# Tuning a nanobody against the toxin RelE

The target is RelE, an addiction module toxin from Bacteroidota. Its sequence, possibly one domain of the protein, is: MRIISVKKFKDFSCGHPDSGRQLNLLVNYLKIENFENLNRVKNFFPYCSILKNNRVVLNICGNKYRAVLKFNFEMHICYVKFIDTHAEYDKINANTI

The starting binder is a 118-residue nanobody: QVKLEESGGGLVQAGGSLRLSCAASGSTFTIQLMGWFRQAPGKEREFVADIIKIRNKTYYADSVKGRFTIYRDNYKNTVYLQMNSLKPEDTAVYYCNALVLRLNREYWGQGTQVTVSS

In silico complex, binder last:
Amino acid sequence: MRIISVKKFKDFSCGHPDSGRQLNLLVNYLKIENFENLNRVKNFFPYCSILKNNRVVLNICGNKYRAVLKFNFEMHICYVKFIDTHAEYDKINANTI
Amino acid sequence: QVKLEESGGGLVQAGGSLRLSCAASGSTFTIQLMGWFRQAPGKEREFVADIIKIRNKTYYADSVKGRFTIYRDNYKNTVYLQMNSLKPEDTAVYYCNALVLRLNREYWGQGTQVTVSS
């Protein structure tokens, strides 16, 4: 998948150094994996949450952080819509951001 | 579900070399990253090196670049840390770590002591 954008993860990692290893690992796997649909994403991340509008929620560093990814499967693009703490995630509508 | 066992620590003179080993057992096929951390007395645990299973991509702390090398033996489910040009400031307990990103799981070994004498 092409990731738009890795910078969002890098910026968050600068402010939250404990997230750096898992976000870097996530980026490396997202770049290699070619997910064809949400079922393939769910098979790869069995504990992810599937949302509307091709969105997926991942926990990072246990329950400490949330990432929201939006997929365009036809274009092989993964958008980084959100990365922040669990508390900040509770303040947004992940289906629309 | 994943157990990590470190070995290879010990006492060595400054300028010397050691090789640490981390043997993984259990559900090892799920591991996506293995790495090393270290903790000196009275200090916070610090990152040393990572190796990502996919394409064996490696990452190092600036303090160890050019001196330490991380590598894998897939046949043994073992990760090694070759430590060269050791300094007294490398003295610490070294911990093996494994990440299973798919399952949001992190595993730690018990640690192995490395002591570098001047």

Residues are numbered sequentially along each chain, without an antibody numbering scheme. All structures and binding outcomes here come from computation, not measurement.

The nanobody sits against a target helix carrying R21, L25, Y29 and I32. Binder D50 and E106 form salt bridges with target R21, while binder N97 hydrogen-bonds to it and F37 packs against it. Binder Q32, L33, I52, L99 and L101 gather around target L25. In CDR2, I54 and R55 rest on target I32, and CDR3 reaches the target stretches around F44 and G62.

Each round mutates the reference, the best design so far, and is compared with it.

## Round 1: R55N

Q: Is R55N likely to harm binding?

A: No, it is predicted to help, and it becomes the reference. In CDR2, the arginine packs against target I32. Asparagine keeps that contact and adds a hydrogen bond to target N28. A short amide seems well suited to pairing with the target's own amide.

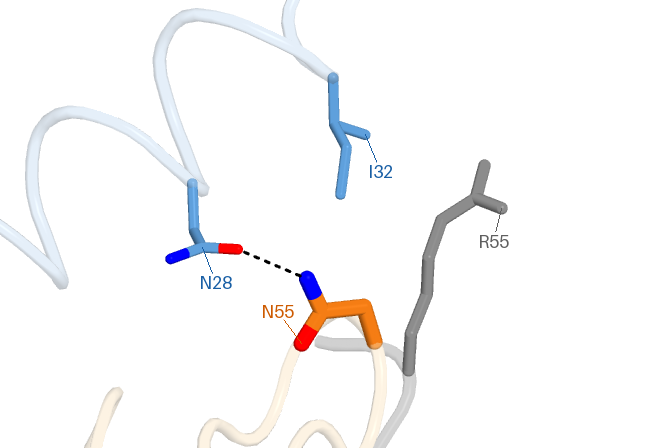
R55N beside target N28 and I32, with the old side chain gray, the new one orange and target residues blue. The close-ups each come from a single predicted structure, whose polar contacts are dashed; only those that persist from model to model count as bonds in the text.

## Round 2: I52Q/N104F

Q: Before I52Q/N104F goes on an order sheet, does it hurt binding?

A: No, it is predicted to be essentially neutral, so the reference stays. In CDR2, Q52 keeps isoleucine's packing on target L25 and N28 and adds a hydrogen bond to N28. In CDR3, F104 gives up a hydrogen bond to the target G62 backbone, lies against target Q22, L26, F45 and L58 to I60, and bonds to Q22 through its own backbone. Binder N55 loses its hold on target N28 and I32, so gains and losses may cancel.

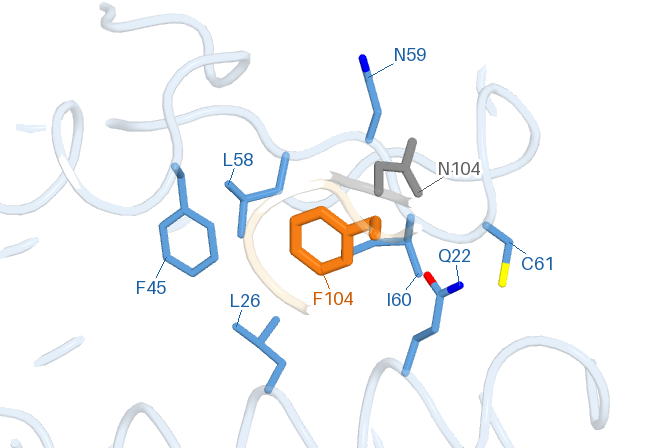
N104F with target Q22, L26, F45 and L58 to C61.

## Round 3: Q32F

Q: True or false: Q32F makes the nanobody a weaker binder.

A: True, predicted binding is far weaker, and the mutation is dropped. Like glutamine, this CDR1 phenylalanine packs on target L25 and Y29. It also reaches target F44, and its backbone hydrogen-bonds to Y29. These added contacts do not explain the loss, though a rigid ring may be too bulky here.

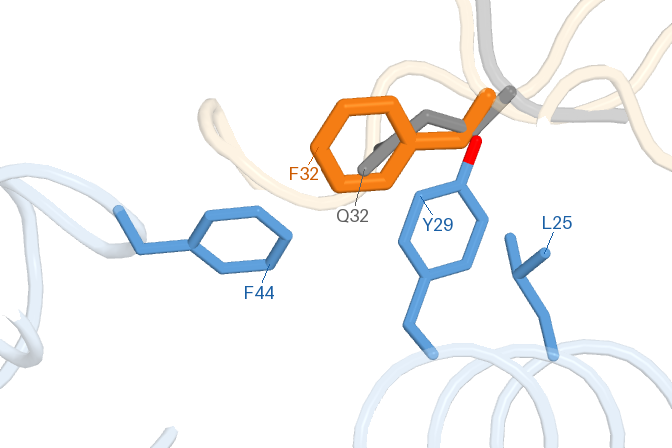
Q32F with target L25, Y29 and F44.

## Round 4: I52Y

Q: Does I52Y reduce affinity for the target?

A: Yes, predicted affinity decreases, and I52 stays. Tyrosine retains the packing on target L25 and N28 and hydrogen-bonds to N28. However, binder N55 and Y59 lose their own bonds to N28, and Y59 leaves target N24. The ring seems to displace its neighbors' interactions.

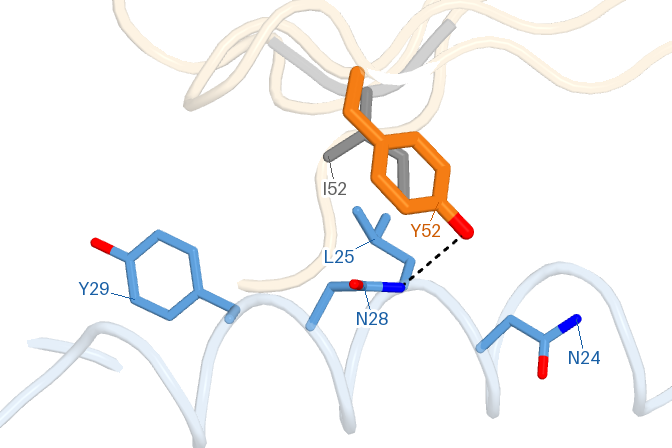
I52Y with target N24, L25, N28 and Y29.

## Round 5: L101F/N104S

Q: How does L101F/N104S affect affinity?

A: Computed affinity decreases, and neither CDR3 mutation is kept. F101 retains leucine's contacts with target L25, L26 and F45 and extends to Q22 and I60. The shorter S104 loses the bond to the target G62 backbone and finds no stable partner. That loss may outweigh the added packing, but the two effects cannot be separated.

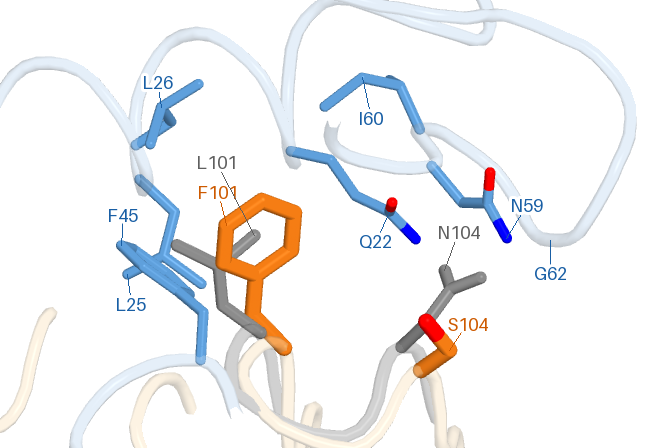
L101F/N104S with target Q22, L25, L26, F45, N59, I60 and G62.

## Round 6: N104W

Q: Does binding rise after N104W?

A: No, it is predicted to fall sharply, so N104 remains. Tryptophan exchanges the hydrogen bond to the target G62 backbone for packing on target Q22, I60 and C61. Phenylalanine also loses that bond in the neutral pair of round 2, so tryptophan's greater bulk may be part of the cost.

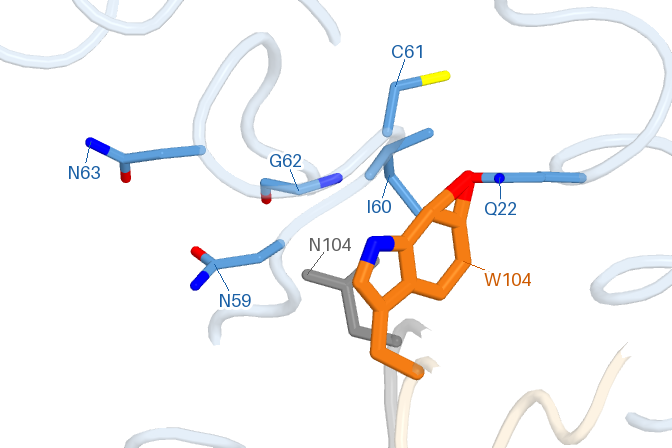
N104W with target Q22 and N59 to N63.

## Round 7: Q32N

Q: Is Q32N likely to be harmful to binding?

A: No, it is predicted to be beneficial and joins R55N in the reference. One methylene shorter than glutamine, asparagine still packs on target L25 and Y29 and now hydrogen-bonds to Y29. Binder L101 trades target L26 for Y29, and binder N104 gains a bond to target Q22, although binder Y59 loses target N24 and N28. A compact polar group plausibly fits best beside the target tyrosine.

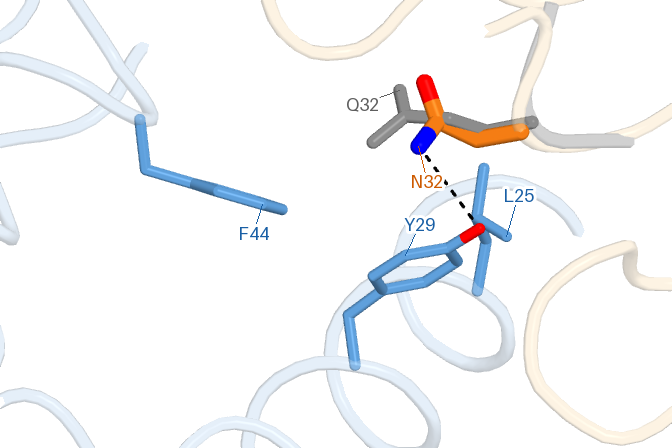
Q32N with target L25, Y29 and F44.

## Round 8: K53F

Q: Would ordering K53F mean giving up some binding?

A: No, predicted binding is essentially unchanged, and the reference stands. Lysine and phenylalanine at this CDR2 position both only graze target Y29. With so little contact, swapping a charge for a ring probably has little to act on.

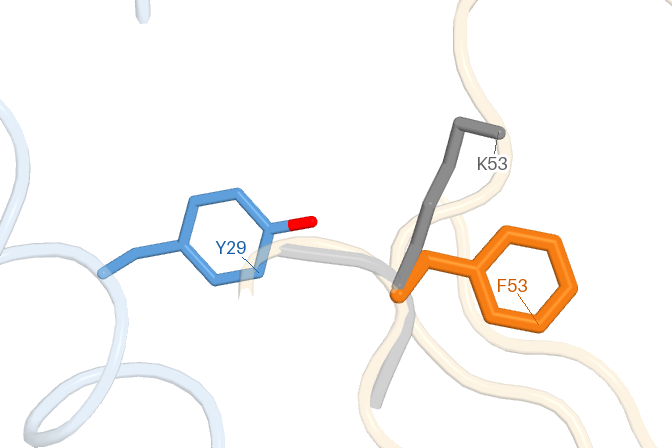
K53F beside target Y29.

## Round 9: R102K/L103R

Q: True or false: R102K/L103R weakens binding.

A: False; modelled binding hardly shifts, and the pair is not adopted. In CDR3, K102 keeps arginine's packing on target P46 but loses its hydrogen bond to the target N43 backbone. Position 103 only brushes target Y47 with either side chain. The lost bond appears dispensable.

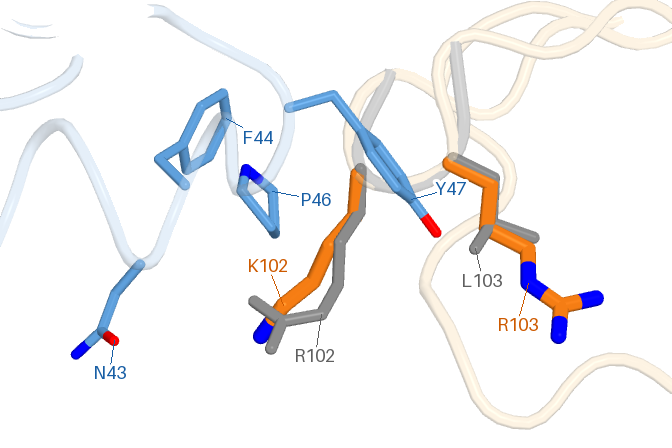
R102K/L103R with target N43, F44, P46 and Y47.

## Round 10: L101T/L103Y

Q: Does L101T/L103Y lower affinity for the target?

A: Yes, predicted affinity drops steeply, and both mutations are discarded. Leucine at 101 covers target L25 and Y29, whereas the smaller, more polar threonine reaches only L25. Y103 stays at the fringe of target Y47, and binder N104 loses its bond to target Q22. Position 101 is the likelier cause, though this pair cannot establish that.

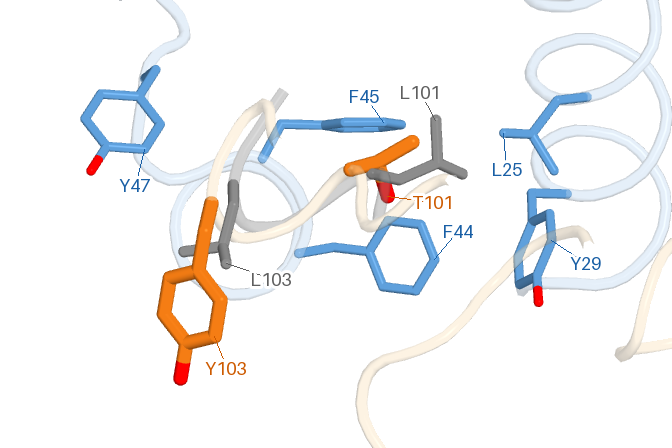
L101T/L103Y with target L25, Y29, F44, F45 and Y47.

## Round 11: L99M/R102A

Q: What effect does L99M/R102A have on affinity?

A: Predicted affinity increases, and both mutations enter the reference. In CDR3, L99 touches only target L25 at this stage, while the longer, flexible methionine also lies along target R21 and Q22. A102 gives up the bond to the target N43 backbone and most contact with P46, and binder L103 settles onto target Y47. Better filling at 99 or a less crowded loop could explain the gain, but neither mutation is tested alone.

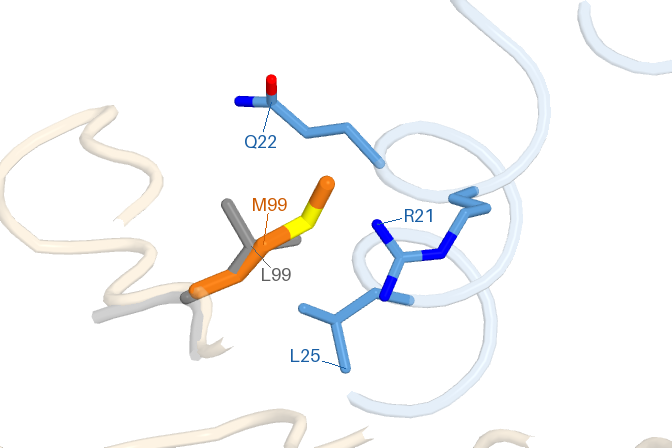
L99M with target R21, Q22 and L25.

## Round 12: N55Y

Q: Does binding rise with N55Y?

A: No, it falls in the model, and N55 is retained. Tyrosine still packs on target I32 but loses the hydrogen bond to target N28, and the binder I54 backbone loses its bond to target Y29. Both arginine and tyrosine lack the N28 bond and do worse than asparagine, which suggests that this pairing matters.

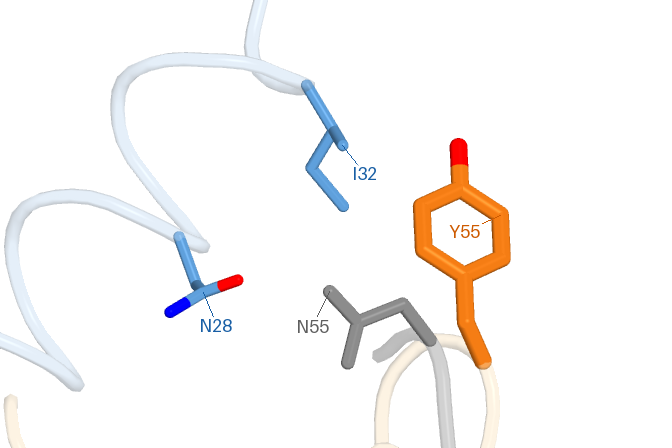
N55Y with target N28 and I32.

## Round 13: N32F/I54W

Q: Is N32F/I54W likely to harm binding?

A: Yes, it is predicted to be very harmful, and the reference is unchanged. In the reference, binder N32 and the I54 backbone hydrogen-bond to target Y29, and I54 packs on target Y29, I32 and E33. The variant has no reliable modelled placement, so its contacts are unknown. Two large rings may crowd Y29, and F32 already fares badly alone in round 3.

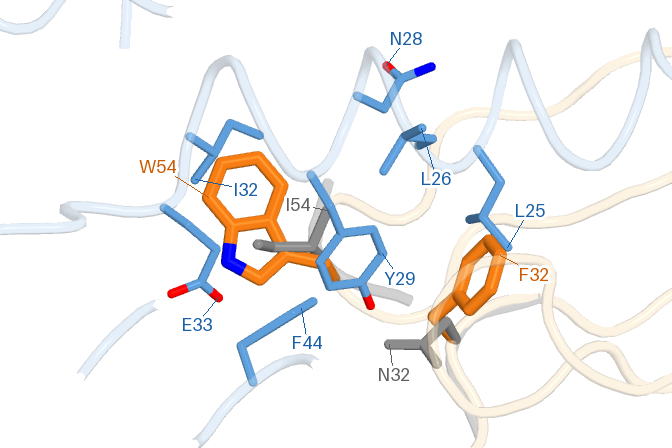
N32F/I54W laid onto the earlier design's pose, with target L25, L26, N28, Y29, I32, E33 and F44.

## Round 14: L101T

Q: Before L101T is ordered on its own, does it hurt binding?

A: Yes, predicted binding suffers greatly, so L101 stays. Threonine again keeps target L25 and loses Y29. Binder L103 also leaves target Y47, and binder N104 leaves target N59. This isolates a mutation from round 10 and suggests that position 101 needs leucine's nonpolar reach.

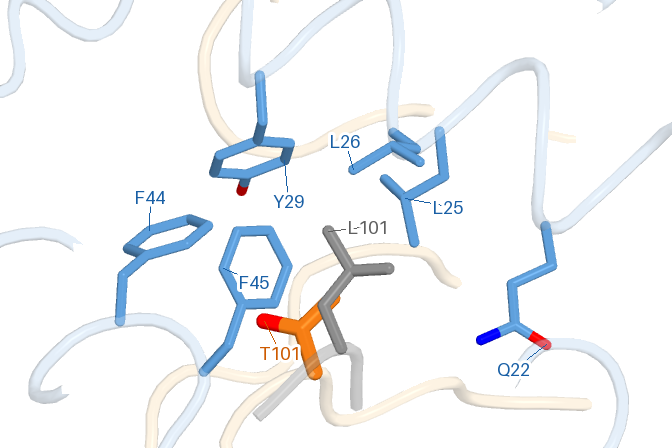
L101T with target Q22, L25, L26, Y29, F44 and F45.

## Round 15: I52L/I54E

Q: True or false: I52L/I54E gives a weaker binder.

A: True, it is predicted to be much weaker and is set aside. L52 packs on target L25 and N28 as isoleucine does. E54 keeps target Y29 and I32 but loses the backbone bond to Y29 and the contact with target E33. Binder N55 loses target N28 and I32. An acid near target E33 may be repelled, though I52L could also contribute.

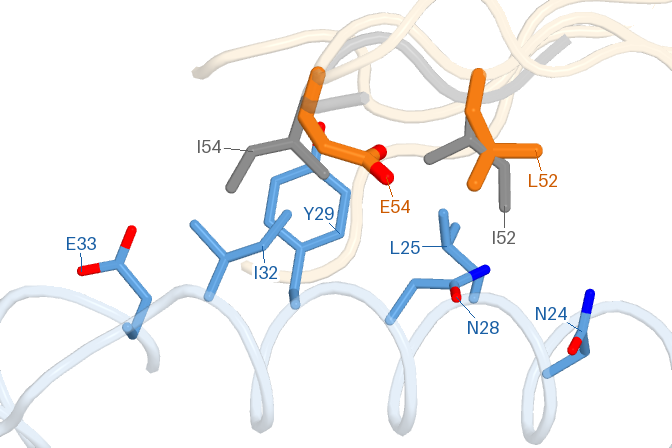
I52L/I54E with target N24, L25, N28, Y29, I32 and E33.

## Round 16: A102W

Q: Does A102W reduce affinity?

A: Yes, computed affinity decreases greatly, and A102 remains. Alanine only skims target F44, P46 and Y47, whereas tryptophan packs on P46. Binder Y59 moves its hydrogen bond from target N24 to N28. The contacts do not explain so large a loss. Since flexible arginine and lysine are tolerated here, the broad, rigid ring may disturb the loop.

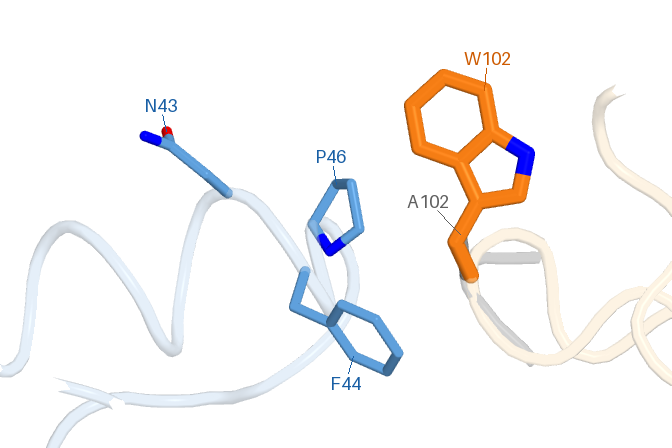
A102W with target N43, F44 and P46.

## Round 17: L101V

Q: What does L101V do to affinity?

A: Predicted affinity decreases sharply, and the mutation is not kept. Valine holds target L25 but exchanges Y29 for F44 and F45. It is nonpolar yet fares poorly like threonine, so polarity alone is unlikely to be the problem. Both are shorter than leucine, branch next to the backbone and miss target Y29.

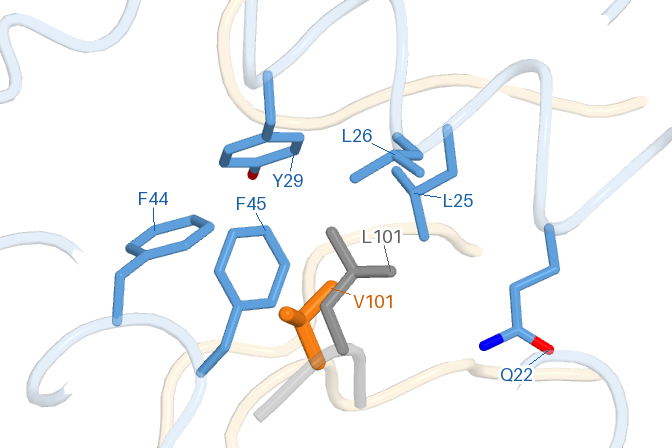
L101V with target Q22, L25, L26, Y29, F44 and F45.

## The final design

The best design, from round 11, carries Q32N/R55N/L99M/R102A. It is predicted to bind far better than the start, with a confidently modelled interface.

Its sequence is: QVKLEESGGGLVQAGGSLRLSCAASGSTFTINLMGWFRQAPGKEREFVADIIKINNKTYYADSVKGRFTIYRDNYKNTVYLQMNSLKPEDTAVYYCNAMVLALNREYWGQGTQVTVSS

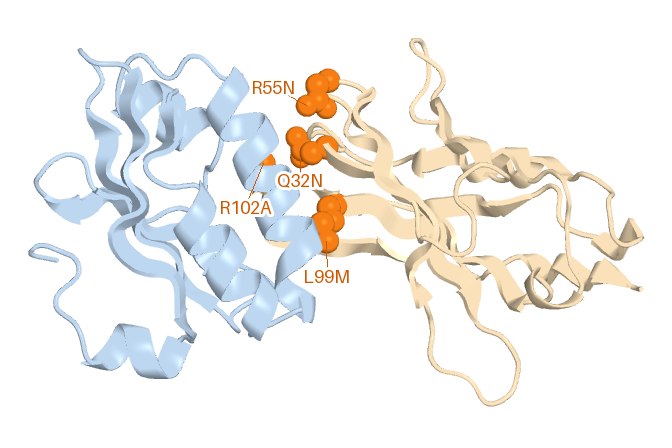
The final complex, with the target pale blue, the binder pale orange and the side chains that differ from the start as orange spheres.

## What this target wants from a binder

The predictions favor nonpolar packing around target L25 and Y29, edged by short polar side chains. Binder L33, I52, I54, M99 and L101 supply the packing, and leucine is the favored residue at 101. Asparagine is preferred at binder 32 and 55, where it hydrogen-bonds to target Y29 and N28 respectively. Binder N104 adds bonds to target Q22 and the G62 backbone.

Binder D50, N97 and E106 engage target R21 in both the starting and final designs, although no round tests them. Binder 53 and 103 appear more permissive, and alanine suffices at 102 alongside M99.

The predictions argue against phenylalanine at binder 32, tyrosine at 52 or 55, tryptophan at 102 or 104, and threonine or valine at 101. An acid at 54 is also suspect, on the evidence of a paired mutation. On this surface, a larger side chain with extra contacts often does worse than a compact one that leaves its neighbors' hydrogen bonds intact.